# Substitutions in a nanobody against Suttonella SdhE

A helical phenylalanine, with leucines and a methionine nearby, marks the binding site on the target, the FAD assembly factor SdhE from Suttonella. All structures and binding effects here are computed predictions, not experimental measurements.

Target sequence: MNPRLKWLCRRGMKELDLLMESYLQQDYPQASKARQVAFEKLLGYQDPLILDLLFGRERDADAEVQALIDILHDYQVAKAGE

Starting nanobody: QVQLVESGGGLVQPGGSLRLSCAASGSTFSEKPMGWYRQAPGKQRELVAHITRRGITNYADSVKGRFTISRDNAKNTVYLQMNSLKPEDTAVYYCNEIGLGLEDGRIVIIPNYGSWGQGTQVTVSS

Predicted structure:
Amino acid sequence: MNPRLKWLCRRGMKELDLLMESYLQQDYPQASKARQVAFEKLLGYQDPLILDLLFGRERDADAEVQALIDILHDYQVAKAGE
Amino acid sequence: QVQLVESGGGLVQPGGSLRLSCAASGSTFSEKPMGWYRQAPGKQRELVAHITRRGITNYADSVKGRFTISRDNAKNTVYLQMNSLKPEDTAVYYCNEIGLGLEDGRIVIIPNYGSWGQGTQVTVSS
């Protein structure tokens, strides 16, 4: 696991931290290069923007980032039911 | 704006089965997680089952093992198969898109409050 990316996943909000770290650990290694770049770009956003995207209040003009947001949204919905 | 039409409710005896349907229009159904809610008289609406866009399902403890949620994205339809029905399952059943929100610093599942349909009545009575 890339230490820089692991550090960037730590945002100070427990559920967001878990979501980002889970993706980094479980899906990022097998993701396409485009998806990996999109994840790294997303980690560079401020938390309010990430939450707006995740909650559907905003959409990203970068189609790869928006596709990743949709995947993360689905993961969080699935986890919230546990 | 999504429009939702629930159907398949009715009067059944305890132990019976019903299959509810939810037809969605005016949205990108295949891009949305969906949920079934129910509301008994005098009670708040509660989420009983939900399904992600990829088909991962979750259930409230009170219905687990008896209810099955499924989706047909080609038909923009969500189903709720209800088996082994009990009198406490009596309620109006609603489907809805679901998403994420923030409540007390936690990420929670929320419905689209602007899209509720009329619901379908399920009555379980001897």
């Amino acid at each position: 696991m890339n230490p820089r990316l692991k550090w960037l996943c730590r945002r100070g909000m427990k559920e967001l931290d878990l979501l980002m770290e889970s993706y980094l650990q479980q899906d990022y290694p097998q993701a396409s290069k485009a998806r990996q770049v999109a994840f790294e770009k997303l980690l560079g956003y401020q938390d309010p923007l990430i939450l707006d995207l995740l909650f559907g209040r905003e959409r990203d003009a970068d189609a790869e980032v928006q596709a990743l947001i949709d995947i993360l949204h689905d993961y969080q919905v699935a986890k919230a039911g546990e | 704006q999504v429009q939702l039409v629930e159907s398949g409710g009715g009067l059944v005896q305890p132990g019976g089965s019903l299959r509810l349907s939810c037809a969605a229009s005016g949205s990108t159904f295949s891009e949305k997680p969906m949920g079934w809610y129910r509301q008994a008289p005098g009670k708040q609406r509660e989420l009983v089952a939900h399904i992600t866009r990829r088909g991962i399902t979750n259930y409230a403890d009170s219905v687990k093992g008896r209810f099955t949620i499924s989706r047909d994205n080609a038909k923009n339809t969500v189903y709720l198969q209800m088996n082994s029905l009990k009198p406490e399952d009596t309620a109006v059943y609603y489907c809805n898109e679901i998403g994420l929100g923030l409540e007390d610093g936690r990420i929670v599942i929320i419905p689209n409050y602007g899209s509720w349909g009329q619901g379908t009545q399920v009555t379980v009575s001897s």

Numbering is sequential along each chain, not an antibody scheme. The binder's CDR3 loop lies against that phenylalanine, target Phe55, while CDR1 and CDR2 meet the target helix carrying Asp70, Asp74 and Val77. Each candidate is built on and compared with the parent sequence, the best design so far. Substitutions are always in the binder, and their contact partners belong to the target.

## Ile109→Val

The thing to know about Ile109→Val is that it strengthens the predicted interaction. Both side chains rest against target Ala80 from CDR3, so the contacts do not explain why the smaller one does better. This candidate becomes the parent sequence.

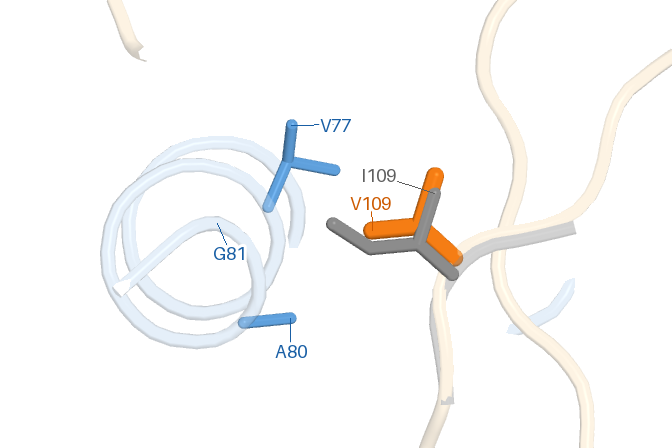
Ile109→Val beside target Val77, Ala80 and Gly81, with the old side chain gray, the new one orange and target residues blue. In every panel, a dashed line is a polar contact in that particular model; a bond that most other predictions lack is treated as absent in the text.

## His50→Arg

With His50→Arg in place, the modelled binder appears to match the parent sequence. The longer CDR2 side chain keeps histidine's hydrogen bond to the target backbone at Val77 and adds one at Ala80. An extra bond need not bring a net gain, and His50 stays.

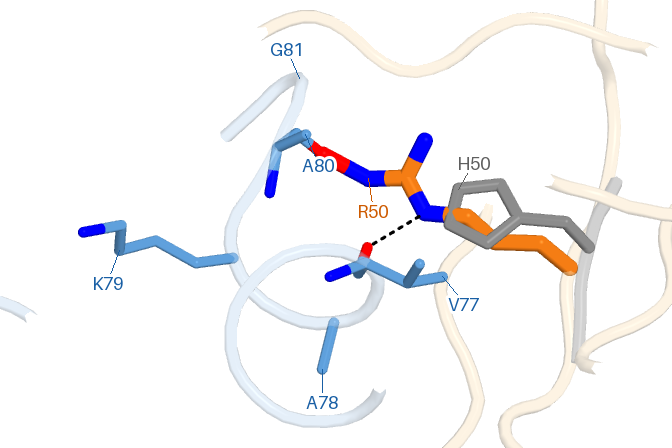
His50→Arg beside target Val77 through Gly81.

## His50→Arg, Thr52→Lys and Ile107→Met

Under His50→Arg, Thr52→Lys and Ile107→Met, binding is predicted to be strongly disfavoured, and no reliable complex emerges. In the parent sequence, Thr52 in CDR2 sits against target Asp74 and Ala78, and Ile107 in CDR3 against Met13, Glu15, Phe55 and Gln76. Arg50 alone is tolerated, so suspicion falls on the other two substitutions. None is kept.

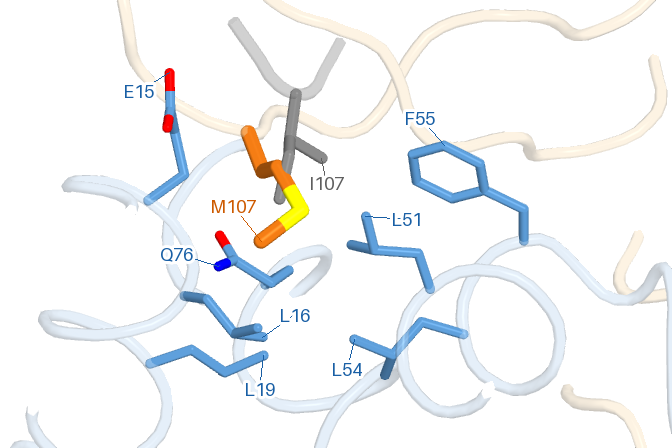
Ile107→Met among target residues including Glu15, Phe55 and Gln76.

## Arg54→Ser

Introduced into the parent sequence, Arg54→Ser produces no net change in computed binding. This CDR2 position trades a salt bridge with target Asp74 for a hydrogen bond and keeps its backbone bond there, while binder Arg53 loses bonds to Asp70 and His73. The charge at 54 seems dispensable, but without a gain the parent sequence stands.

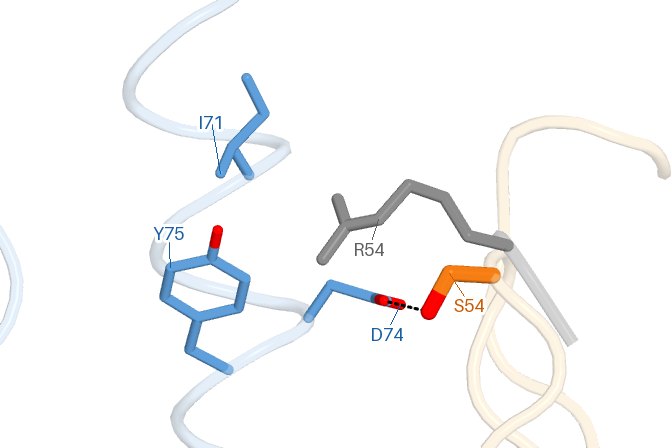
Arg54→Ser beside target Ile71, Asp74 and Tyr75.

## Thr52→His, Leu102→Ile and Ile107→Asp

With Thr52→His, Leu102→Ile and Ile107→Asp, the binder's predicted hold loosens sharply, leaving its placement uncertain. Leu102 and Ile107 both cover target Phe55 in the parent sequence. Burying aspartate there, near acidic Glu15, is plausibly costly, though histidine at 52 could also crowd the target helix. The candidate is dropped.

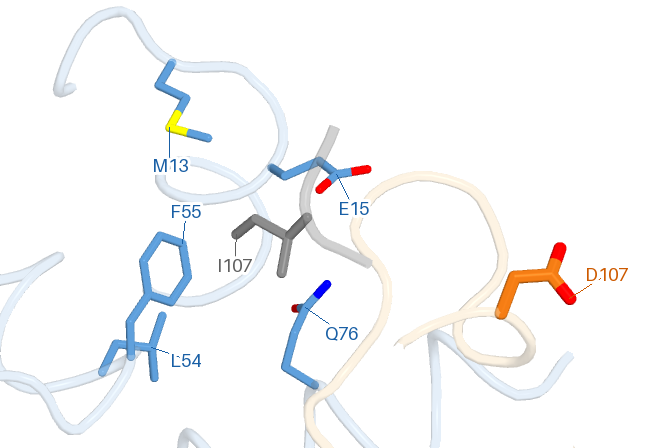
Ile107→Asp, laid onto the parent's pose, near target Met13, Glu15 and Phe55.

## Ile107→Phe

Ile107→Phe strengthens the modelled interaction. The ring keeps isoleucine's packing partners and also reaches target Leu51, although the backbone hydrogen bond to Glu15 disappears. Nearby, binder Leu102 gains contact with Met13 and binder Leu100 loses Leu54. Fuller occupation of a hydrophobic pocket probably outweighs the losses, and Phe107 joins the parent sequence.

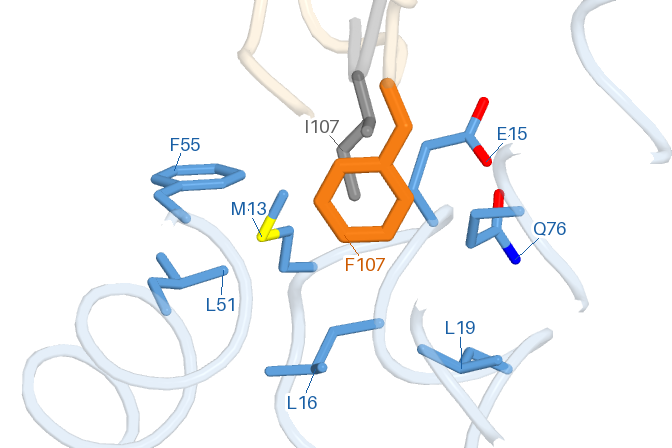
Ile107→Phe among target residues including Met13, Glu15, Leu51 and Phe55.

## Arg53→Asp, Gly99→Leu and Leu102→Ile

With Arg53→Asp, Gly99→Leu and Leu102→Ile in place, the binder is expected to underperform the parent sequence. Arg53 in CDR2 forms salt bridges with target Asp70 and Asp74, whereas aspartate puts a like charge beside Asp74. Binder Arg54 loses its salt bridge too. Leu99 finds no lasting partner and Ile102 keeps leucine's contacts, so repulsion is the likeliest cause, though it is not isolated. Nothing carries forward.

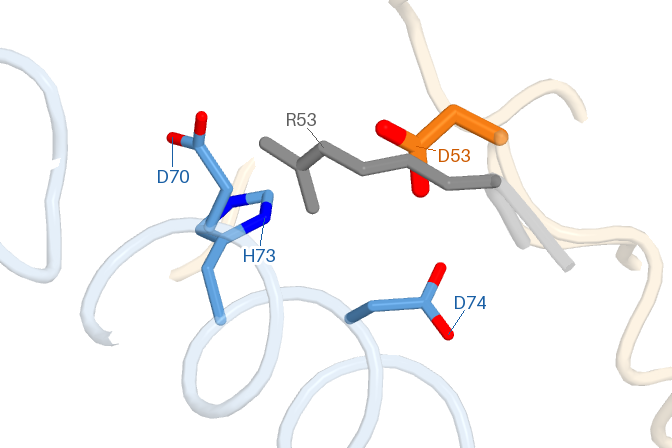
Arg53→Asp beside target Asp70, His73 and Asp74.

## Phe107→Ala

Under Phe107→Ala, the computed interaction is heavily disfavoured, with no dependable binding arrangement. A methyl group presumably leaves empty the space that the ring fills between target Met13, Leu51 and Phe55. Phe107 stays.

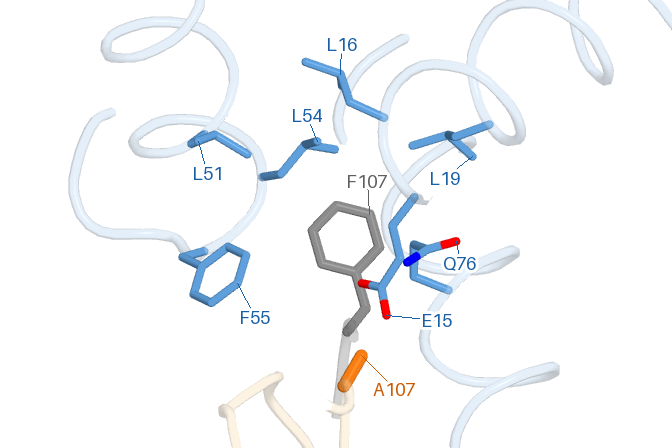
Phe107→Ala among target residues including Leu16, Leu51 and Phe55.

## Arg53→Leu, Ile98→Leu and Gly101→Pro

Together, Arg53→Leu, Ile98→Leu and Gly101→Pro produce a large loss in predicted binding, and the binder cannot be placed with confidence. Leucine cannot make Arg53's salt bridges, the substitution at 98 reshapes a side chain resting on target Val77, and proline restricts CDR3 where glycine grazes Phe55. Any of these could contribute, and all are discarded.

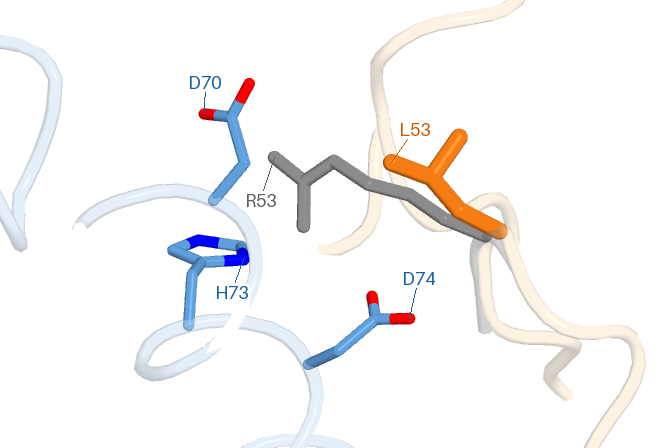
Arg53→Leu, laid onto the parent's pose, beside target Asp70, His73 and Asp74.

## Pro33→Tyr

With Pro33→Tyr, the modelled hold loosens greatly, and no convincing complex forms. Compact Pro33 in CDR1 fits against target His73 and Val77, where a tyrosine ring probably lacks room. Proline is retained.

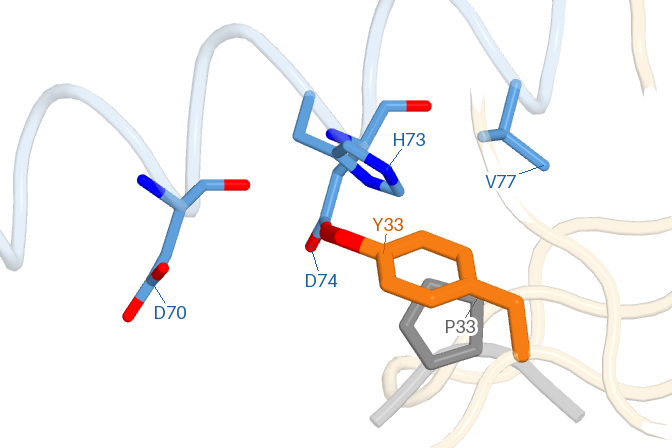
Pro33→Tyr beside target Asp70, His73, Asp74 and Val77.

## Arg106→Asn

Arg106→Asn leaves the predicted strength of the interaction essentially alone. Arginine in CDR3 only brushes target Glu15, while asparagine hydrogen-bonds to Lys14, and the backbone of binder Phe107 gains a bond to Glu15. These bonds may merely replace ones made with water. The parent sequence is unchanged.

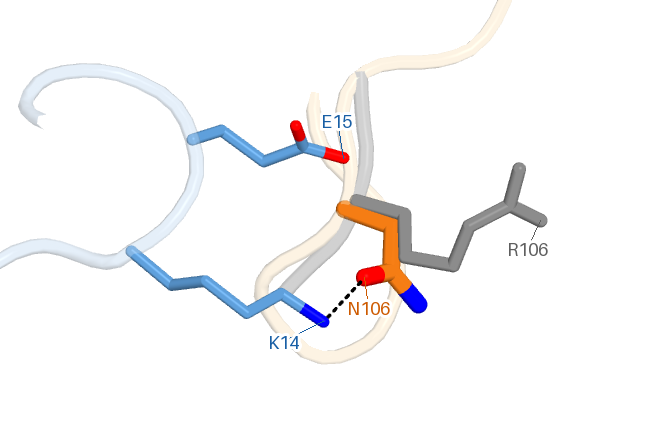
Arg106→Asn beside target Lys14 and Glu15.

## Phe107→Lys

With Phe107→Lys in place, the binder is predicted to fall far short of the parent sequence, with no trustworthy docking. Lysine might seem a partner for target Glu15, but it replaces a ring lying against Met13, Leu51 and Phe55. Those nonpolar surroundings probably penalize a charge, and Phe107 remains.

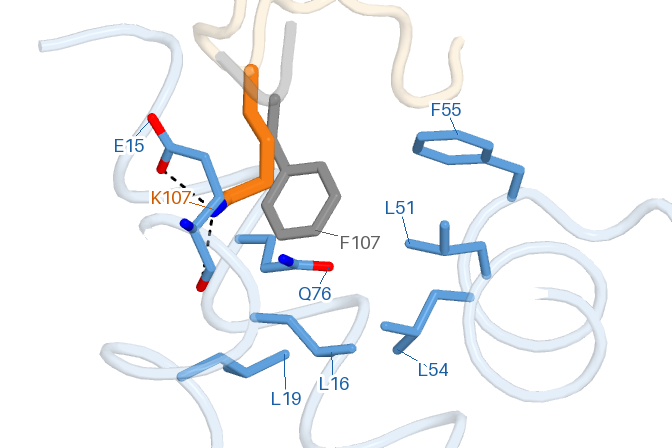
Phe107→Lys among target residues including Glu15, Leu51 and Phe55.

## His50→Arg, Asn58→Thr and Ile110→Val

Under His50→Arg, Asn58→Thr and Ile110→Val, the computed interaction is favoured. Arg50 again adds a hydrogen bond to the target's Ala80 backbone, and now also leans on Val77. Position 58 in CDR2 exchanges contact with Gly81 for a hydrogen bond to the Ala78 backbone, while position 110 in CDR3 has no stable contact either way. Binder framework residue Leu47 also engages Glu82.

A better grip on the target's tail may explain the gain, but credit belongs to the combination, since Arg50 alone makes no difference in an earlier parent. All three enter the parent sequence.

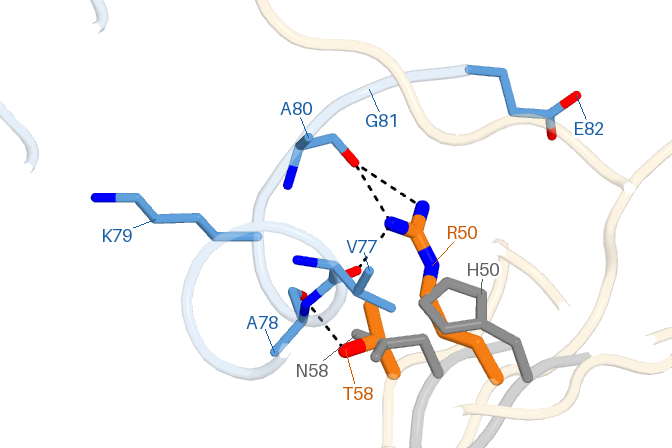
His50→Arg and Asn58→Thr beside target Val77 through Glu82.

## Arg53→Gln

Introduced into the parent sequence, Arg53→Gln produces no net change in predicted binding. The salt bridges to target Asp70 and Asp74 vanish, leaving only this position's backbone bond to Asp74. New contacts from binder Thr52 to Asp74 and binder Ile56 to Ala78 may compensate. Arg53 stays, though its positive charge appears optional.

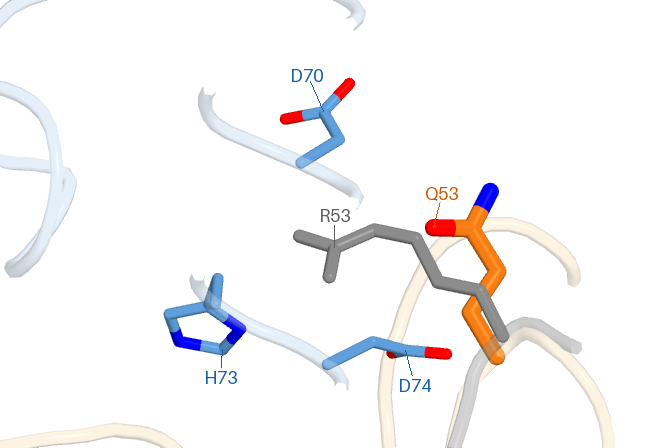
Arg53→Gln beside target Asp70, His73 and Asp74.

## Glu31→Lys, Leu102→Met and Gly114→Asp

With Glu31→Lys, Leu102→Met and Gly114→Asp, the modelled hold is about the same. Methionine covers target Met13 and Phe55 as leucine does. Glu31 only skims target Arg59, and neither new charged residue makes steady contact, which probably explains their small effect. The candidate is set aside.

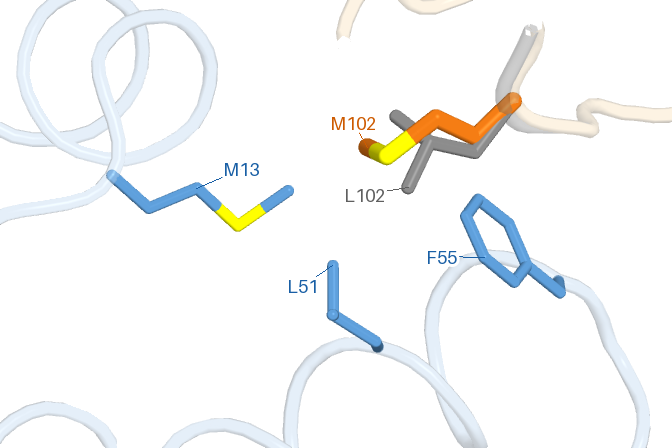
Leu102→Met beside target Met13, Leu51 and Phe55.

## Pro33→Ala, Arg54→Ser and Ile56→Met

The thing to know about Pro33→Ala, Arg54→Ser and Ile56→Met is that together they leave predicted binding much as it is. Alanine gives up most of proline's contact with target His73 and Val77, and serine swaps packing against Ile71 for a hydrogen bond to Asp74. Methionine settles against Tyr75 and Ala78, where isoleucine scarcely reaches Ala78. Gains and losses may cancel, and the parent sequence stands.

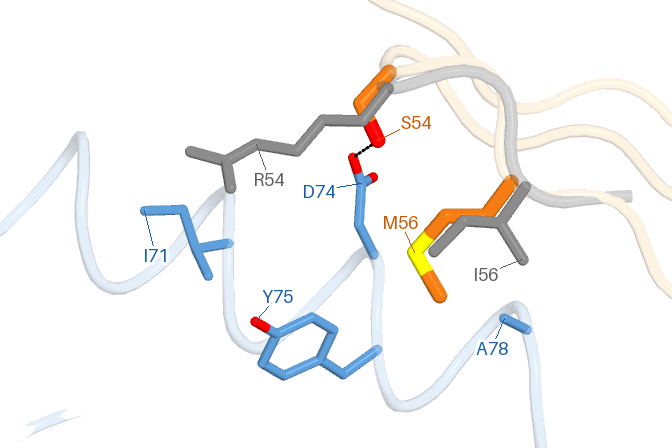
Arg54→Ser and Ile56→Met beside target Ile71, Asp74, Tyr75 and Ala78.

## Arg50→Lys, Thr52→Tyr and Leu102→Met

With Arg50→Lys, Thr52→Tyr and Leu102→Met in place, the binder is expected to underperform badly, and its position is unresolved. Met102 is tolerated in another candidate, but lysine may not reproduce arginine's bonds to the target backbone, and tyrosine may crowd Asp74 and Ala78. Every candidate enlarging Thr52 fares far worse, though none changes it alone. These substitutions are dropped.

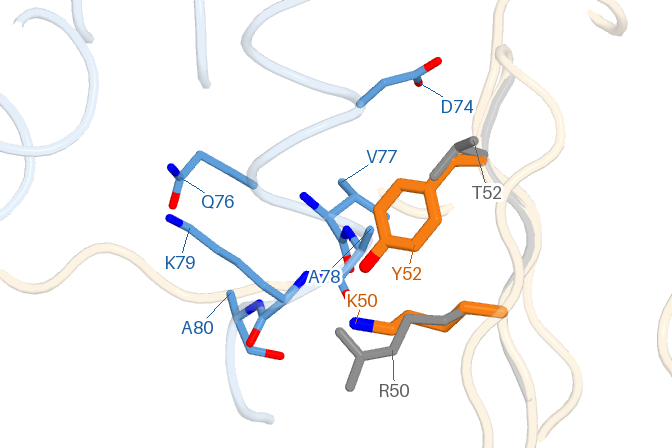
Thr52→Tyr and Arg50→Lys, laid onto the parent's pose, near target Asp74, Val77, Ala78 and Ala80.

## The resulting design

The best design carries His50→Arg, Asn58→Thr, Ile107→Phe, Ile109→Val and Ile110→Val. Its predicted binding is far better than the starting nanobody's, and its interface is modelled with moderate confidence.

Final sequence: QVQLVESGGGLVQPGGSLRLSCAASGSTFSEKPMGWYRQAPGKQRELVARITRRGITTYADSVKGRFTISRDNAKNTVYLQMNSLKPEDTAVYYCNEIGLGLEDGRFVVVPNYGSWGQGTQVTVSS

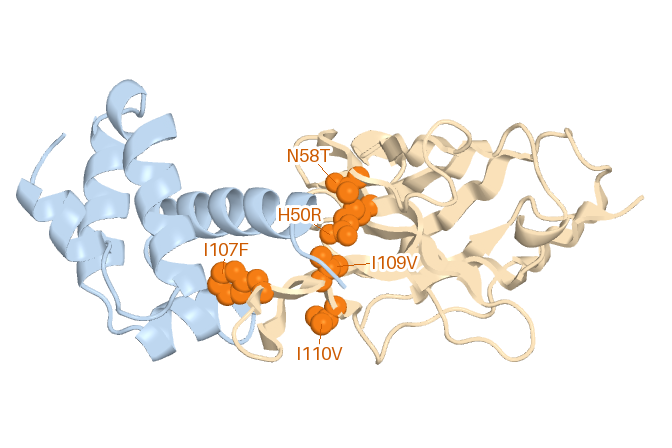
The final complex, with the target pale blue, the binder pale orange and side chains that differ from the start as orange spheres.

## What this target wants

The predictions favour a hydrophobic CDR3 around target Phe55: phenylalanine at binder position 107 reaching Leu51, supported by Leu100 and a nonpolar residue such as leucine or methionine at 102. Along target Val77 through Glu82, they favour valine at 109, plus the backbone-binding side chains Arg50 and Thr58 in combination with Val110. Facing target Asp70 and Asp74, binder positions 53 and 54 each accept arginine or a neutral polar alternative, glutamine and serine respectively.

The clearest things to avoid are a tiny or charged side chain at 107 and a bulky one at 33. Less certainly, because the evidence comes from combined substitutions, the predictions favour keeping position 52 small and negative charge away from 53.